# A nanobody on the flank of acylphosphatase

A glutamate sits among the hydrophobic side chains of one helix in acylphosphatase, bringing a negative charge to an otherwise greasy patch. Beside that helix runs a strand whose backbone is open to hydrogen bonding. This post follows a nanobody modelled against both. The structures and binding outcomes all came from model predictions, and experiments might show something different.

Target sequence: MAVPSVKDSMVRARIVVRGVVQGVFFRASMREEARRLGLSGWVRNLPDGESVEAVVEGEGEAVERLICWALRGPPAARVKELRVELKPYRGEFRGFEIRY

Starting nanobody: QVQLQESGGGLVQAGGSLRLSCAASERLDDSYSMGWFRQGPGKEREFAAAIGGGIRILYYADSVKGRFTISRDNDKNTVYLQMNSLKPDDTAVYYCAAGENSSLLRVARPSGYDYWGQGTQVTVSS

The predicted pose of the binder on its target:
């Protein structure tokens, strides 16, 4: 019996969320959601005052759930656009961190 | 049946820009993603960019990041691919595609799309 390959479902994505997303607990909420989904990577505010950037690795379905969550964000967030760049999986991260 | 018609291809020098258009024969609701794939000489068809569920989620392949921008005009049932800083390796037939309920796992795969255009040739000379 063949065991399904984890590599076939593992993805890496760079996600940029634009809108009213800084100063609304977006980074902290994303860390909590990413941890609940078993995802690794990081999230930070961008200097433009209106964007949050994340790099995320994990199961494709879990990354997709995080993206769906990020379209809404925490209650005070107002997301205008979400950009996803698909990248080769690297297995680079342990856990999910806020970067400054 | 939805029909997709690409336009805007052509010959351009390296470093130049082109804008591709893909018009749909009827309005596709927000459950559809629309995307661009490309196939270079002797290569497999590969994902370039897609715009999902309405106009708020933009997906890009790593190979085109920062150079290509996808957008959608709901009033015209048209998706666009703005291609800047073109390289000879971008030479390909570019295909427009549309698929219902496309997800991250499906948006970058041809099997995630139900409708395909005929393709438009983009040739980038050095």
């Amino acid at each position: 019996m063949a065991v399904p390959s984890v590599k076939d479902s593992m993805v890496r994505a760079r996600i940029v969320v634009r809108g009213v997303v800084q100063g609304v607990f977006f980074r902290a909420s994303m860390r909590e959601e990413a941890r609940r989904l078993g995802l690794s990577g990081w999230v930070r505010n961008l200097p433009d005052g209106e964007s949050v950037e994340a790099v995320v690795e994990g199961e494709g379905e879990a990354v997709e759930r995080l993206i769906c969550w990020a379209l809404r964000g925490p209650p005070a967030a107002r997301v205008k656009e979400l950009r996803v760049e698909l990248k080769p999986y690297r297995g680079e991260f342990r856990g999910f961190e806020i970067r400054y | 049946q939805v029909q997709l018609q690409e336009s805007g291809g052509g010959l351009v020098q390296a470093g130049g820009s082109l804008r591709l258009s893909c018009a749909a024969s009827e309005r596709l609701d927000d459950s559809y993603s629309m995307g661009w794939f490309r196939q270079g000489p002797g290569k497999e068809r590969e994902f370039a960019a897609a715009i999902g569920g309405g106009i708020r989620i933009l997906y890009y392949a790593d190979s085109v990041k920062g150079r290509f921008t996808i957008s959608r005009d709901n009033d015209k049932n048209t998706v666009y691919l703005q291609m800047n800083s073109l390289k000879p390796d971008d030479t390909a037939v570019y295909y427009c595609a549309a698929g219902e309920n496309s997800s991250l796992l499906r948006v970058a795969r041809p099997s995630g799309y139900d409708y395909w255009g005929q393709g438009t040739q983009v040739t980038v000379s050095s």

Numbering runs sequentially along each chain, without an antibody scheme. At the start, the nanobody's CDR2 residues Arg56 and Leu58 and framework residues Tyr60 and Asp62 formed backbone hydrogen bonds with the target's Leu82, Val84 and Leu86. In CDR3, Leu104 and Leu105 rested on the helix bearing that glutamate, Glu64. Each round mutated the current lead, the best nanobody so far, and was compared with it.

## CDR3 and the helix

Round 1 changed Leu104 to Asp, and predicted binding was stronger. The leucine had touched the target's Val63, Glu64 and Ile67, while the aspartate kept only Glu64, an awkward neighbor of like charge. However, the nanobody's Leu105 gained contacts with the target's Val11 and Val63 and a backbone hydrogen bond to Glu64, which may have outweighed the repulsion. Asp104 was carried forward.

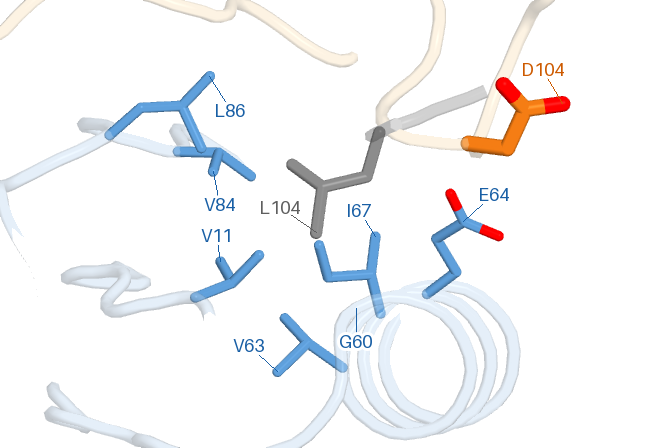
Leu104 to Asp near the target's Val63, Glu64 and Ile67, with the old side chain gray, the new one orange and target residues blue. Each close-up shows one of several predicted models, with close polar atoms joined by dashes; the discussion ignores those that don't recur across predictions.

Round 2 combined Ile57 to Thr, Asp104 to Lys and Leu105 to Asp. The variant scored far below the lead, with no reliable binding pose. Lysine might have complemented the target's Glu64, but Asp105 put a charge where leucine had met valines, and Thr57 shrank a side chain touching the target's Leu71 and Leu82. No single cause could be isolated.

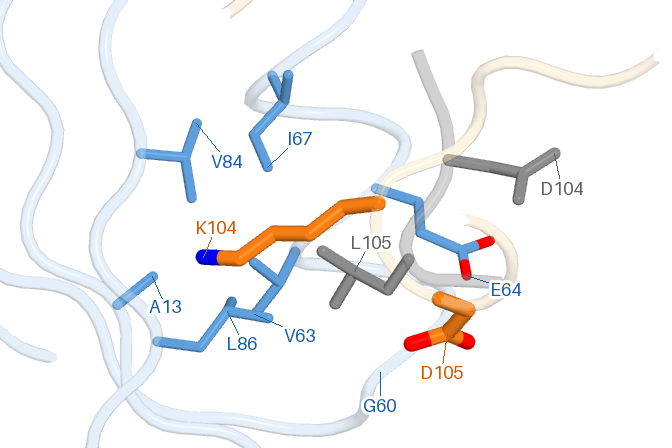
Asp104 to Lys and Leu105 to Asp, overlaid on the lead's pose near the target's Val63 and Glu64.

In round 3, Ile57 to Thr came with Tyr113 to Arg in CDR3, and the modelled interaction got much weaker. Again, no convincing pose emerged. Ile57 had lain against two target leucines and Tyr113 had made no lasting contact, though that did not rule out an indirect effect of the arginine.

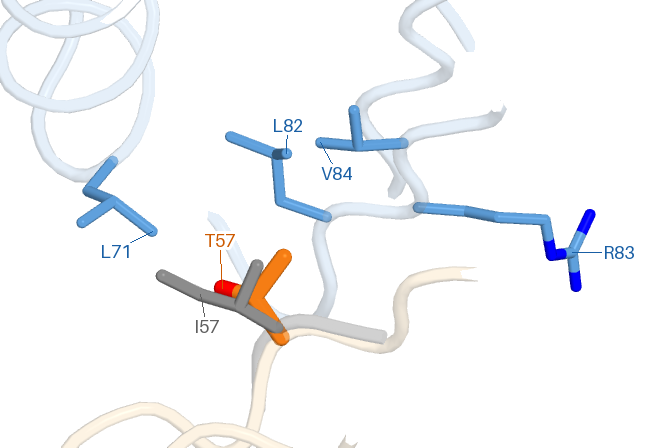
Ile57 to Thr, overlaid on the lead's pose beside the target's Leu71 and Leu82.

Round 4 tried Asp104 to Ala, which was predicted to destabilize the complex. Alanine removed the repulsion but only grazed the target's Glu64, Ile67 and Leu86. The neighboring Leu105 lost its Val63 and Glu64 contacts, including the hydrogen bond, suggesting that position 104 helped set how the loop sat.

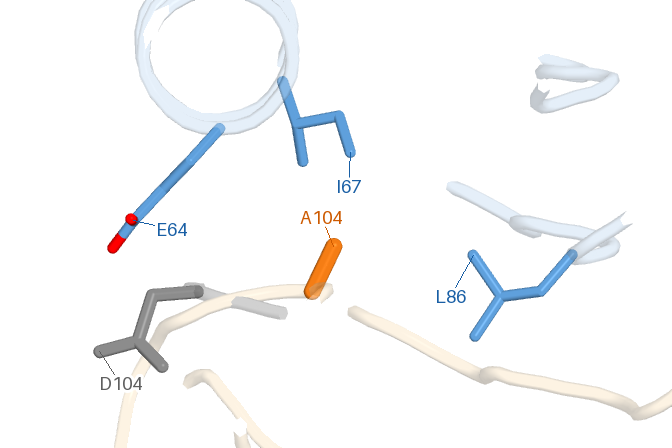
Asp104 to Ala beside the target's Glu64, Ile67 and Leu86.

## CDR2 and the strand

Round 5 paired Tyr59 to Ile with Ser103 to Glu, and predicted binding was weaker. Ile59 kept the tyrosine's contact with the target's Val84 and added Leu86, while Glu103, like the serine, hardly reached the target. These contacts did not explain the decline, although losing an aromatic ring or adding another acid near Glu64 could have mattered.

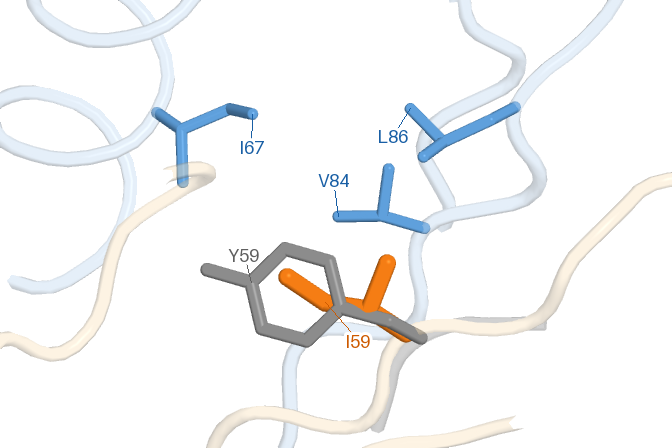
Tyr59 to Ile near the target's Val84 and Leu86.

Round 6 made three CDR2 mutations, Gly54 to Lys, Arg56 to Pro and Leu58 to Thr, which together scored above the lead. Position 54 had no stable contact before or after. Pro56 kept the backbone bond to the target's Leu82, and Thr58 kept those to Leu82 and Val84 while losing contact with Glu81. The nanobody's Ile55 gained the target's Lys80, and its Phe47 left Leu86. Proline restricts the backbone and threonine suits strands, so they may have steadied the pairing. All three were kept.

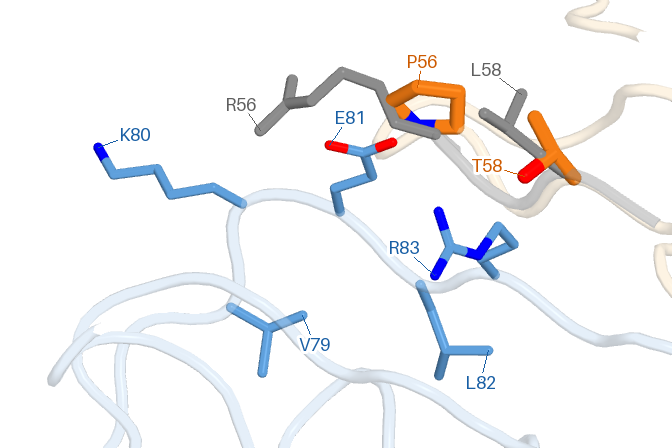
Arg56 to Pro and Leu58 to Thr along the target's Lys80 to Arg83.

## Between the helix and Leu86

With Asp104 to Glu and Leu105 to Asp in round 7, the modelled interaction became far weaker. The pose shifted, leaving Glu104 only brushing the target. Leu105 had touched the target's Val11, Gly60 and Glu64, whereas Asp105 held no steady contact. Two acids were probably a poor match for this partly hydrophobic, partly acidic surface.

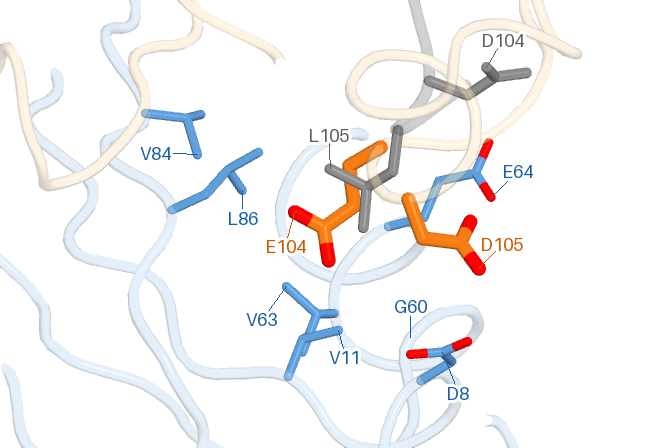
Asp104 to Glu and Leu105 to Asp near the target's Val11, Gly60 and Glu64.

Round 8 introduced Asp104 to Leu and Ala108 to Ile, a pair predicted to stabilize the complex. Leu104 replaced the repulsion with contacts to the target's Val63, Glu64 and Ile67, plus a backbone bond to Glu64. Ile108 settled against Leu86, which alanine had scarcely reached, and framework Phe47 rejoined it there. Both were kept. Since aspartate had beaten leucine in round 1, the preference at 104 seemed to depend on its surroundings.

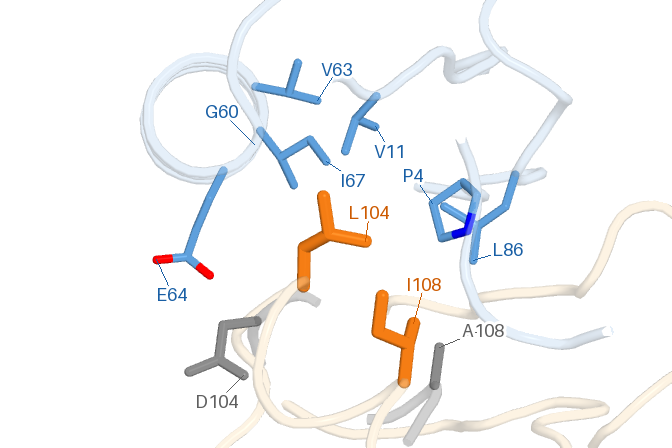
Asp104 to Leu and Ala108 to Ile near the target's Val63, Glu64, Ile67 and Leu86.

## Around Leu82 and Val84

Round 9 changed Thr58 to Asn and Tyr59 to Leu. Predicted binding was much weaker, and the model found no dependable pose. Thr58 had bonded to the target's backbone, and Tyr59 had covered Val84. Asparagine favors strands less than threonine and leucine lacks tyrosine's broad ring, so either could have contributed.

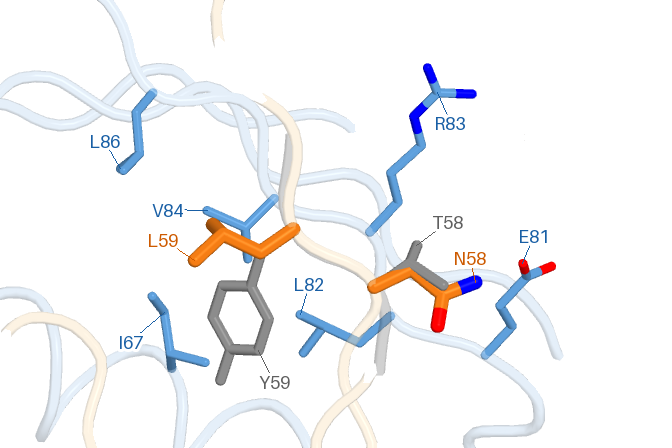
Thr58 to Asn and Tyr59 to Leu beside the target's Leu82, Arg83 and Val84.

Round 10 brought Thr58 to Arg, Leu104 to Thr and Leu105 to Phe, and scored far below the lead. Arg58 kept the backbone bonds and added a salt bridge to the target's Glu81. Thr104 gained a hydrogen bond to Glu64 and contact with Leu86 but lost Val63 and Ile67, while Phe105 lost its backbone bond to Glu64. The new polar contacts apparently could not offset the poorer fit.

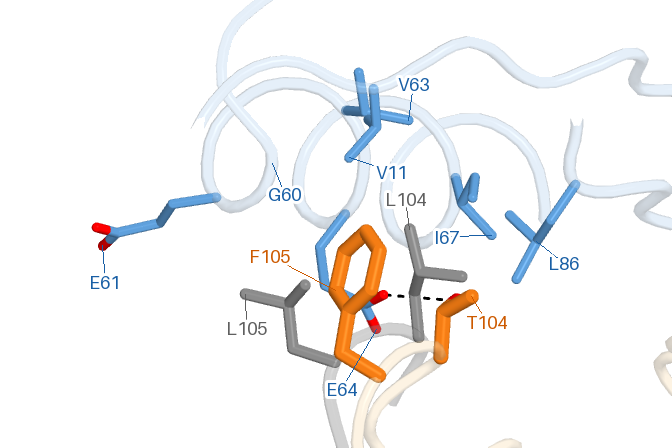
Leu104 to Thr and Leu105 to Phe near the target's Val63, Glu64 and Ile67.

In round 11, Ile55 to Trp, Ile57 to Leu and Leu104 to His were predicted to destabilize the complex severely. No trustworthy pose remained. Ile55 had nestled among the target's Leu71, Val79, Lys80 and Glu81, Ile57 against Leu71, Leu82 and Val84, and Leu104 on the helix. Rigid rings may have fitted poorly where aliphatic side chains had been.

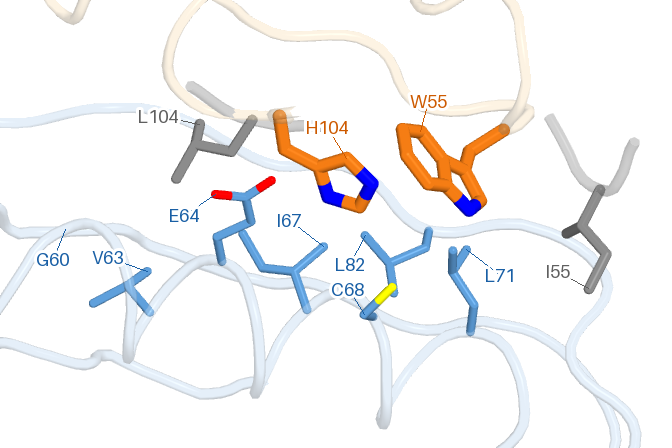
Ile55 to Trp and Leu104 to His near the target's Glu64, Ile67 and Leu71.

Round 12 tested Tyr59 to Arg alone. The modelled interaction got much weaker, and the nanobody could not be placed with confidence. A flexible, charged side chain had replaced the ring on the target's Val84, suggesting that this spot preferred a broad, uncharged cover.

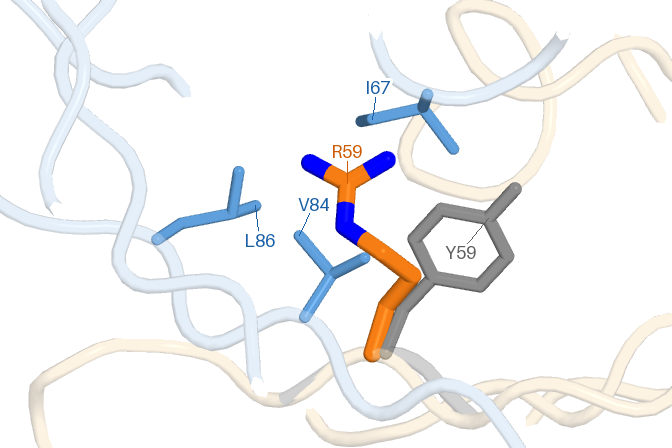
Tyr59 to Arg, overlaid on the lead's pose near the target's Val84 and Leu86.

## Leu71 and its neighbors

Round 13 combined Ile57 to Thr with Ser103 to Gly, and predicted binding was stronger. Thr57 kept the target's Leu82 but gave up Leu71 and Val84, and Gly103 only skimmed Glu64, where serine had rested. Reduced contact did not explain the gain, though glycine may have relaxed CDR3. Both were carried forward, so Thr57 was acceptable here despite rounds 2 and 3.

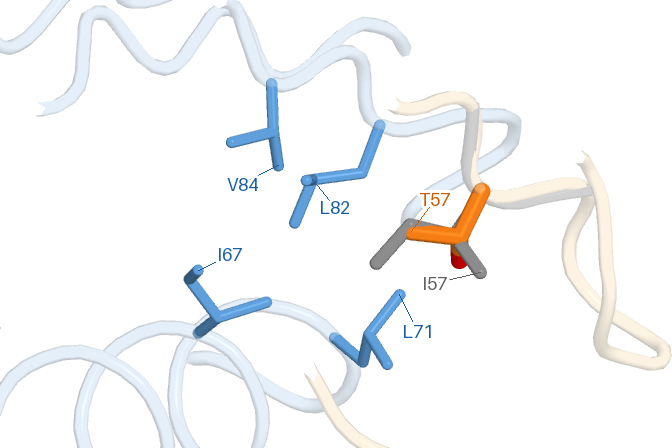
Ile57 to Thr among the target's Leu71, Leu82 and Val84.

Round 14 applied Ile55 to Val, Thr57 to Met and Thr58 to Pro. This variant scored far below the lead and had no credible pose. Valine shortened the side chain beside the target's Leu71, and methionine lengthened the one on Leu82. Proline lacks an amide hydrogen, so it probably disrupted the two backbone bonds that Thr58 had made.

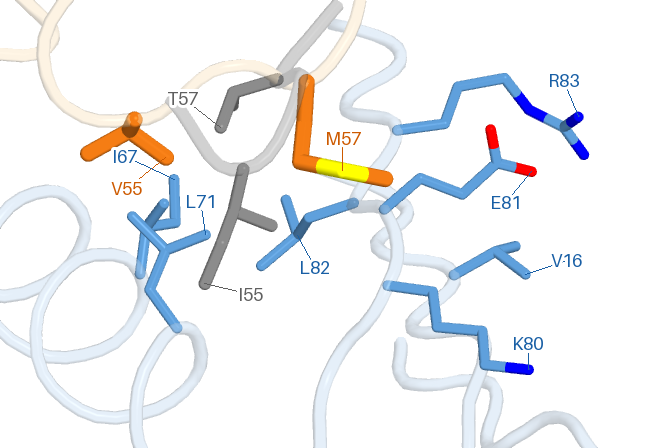
Ile55 to Val and Thr57 to Met, overlaid on the lead's pose near the target's Leu71 and Leu82.

After Pro56 to Ala, Thr57 to Pro and Ile108 to Met in round 15, predicted binding was far weaker. Met108 still touched the target's Leu86, but Ala56 lost the backbone bond to Leu82, and Pro57 traded Leu82 for Leu71. The nanobody's Ile55 also left Val79 and Glu81. Moving the proline may have bent CDR2 away from the strand.

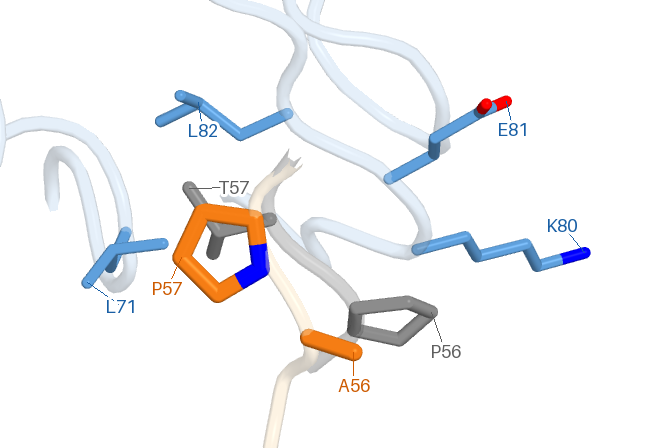
Pro56 to Ala and Thr57 to Pro near the target's Leu71, Glu81 and Leu82.

Round 16 made Ile55 to Leu, Gly103 to Asp and Arg109 to Lys, and the modelled interaction weakened sharply. Leu55 kept the target's Leu71 and Lys80 but lost Val79 and Glu81, and Lys109 lost arginine's faint contact with Asp8. Asp103 pressed a like charge against Glu64, perhaps explaining why the nanobody's Leu104 and Leu105 both lost their backbone bonds to it.

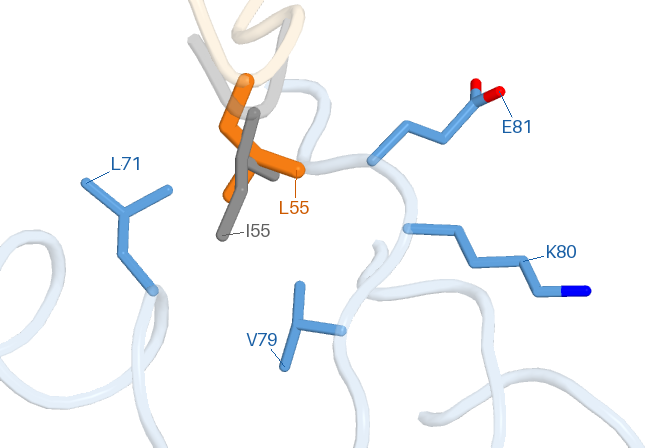
Ile55 to Leu beside the target's Leu71, Val79, Lys80 and Glu81.

## What the target wants

The round 13 design was the best overall, with a confidently modelled interface and much stronger predicted binding than the start. It carried the new residues Lys54, Pro56, Thr57, Thr58, Gly103 and Ile108.

Final nanobody: QVQLQESGGGLVQAGGSLRLSCAASERLDDSYSMGWFRQGPGKEREFAAAIGGKIPTTYYADSVKGRFTISRDNDKNTVYLQMNSLKPDDTAVYYCAAGENSGLLRVIRPSGYDYWGQGTQVTVSS

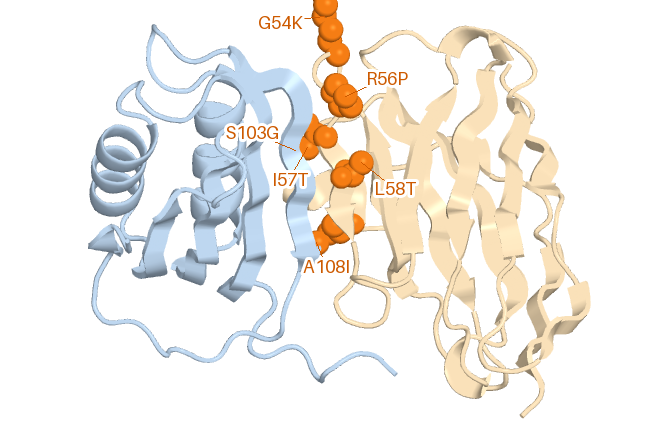
The final complex, with the target pale blue, the nanobody pale orange and side chains that differ from the start as orange spheres.

The predictions favored a continuous backbone pairing, with nanobody positions 56, 58, 60 and 62 bonded to the target's Leu82, Val84 and Leu86. Proline at 56 and threonines at 57 and 58 suited it. Around that pairing, they favored Ile55 by the target's Leu71 and Val79, Tyr59 over Val84, and Ile108 with Phe47 on Leu86. On the helix, they favored a small residue at 103, then two leucines offering both hydrophobic contact and backbone bonds to Glu64.

The clearest thing to avoid was arginine at 59. With less certainty, because the mutations came in groups, the predictions also disfavored acids at 103 or 105, proline at 57 or 58, and replacing Ile55.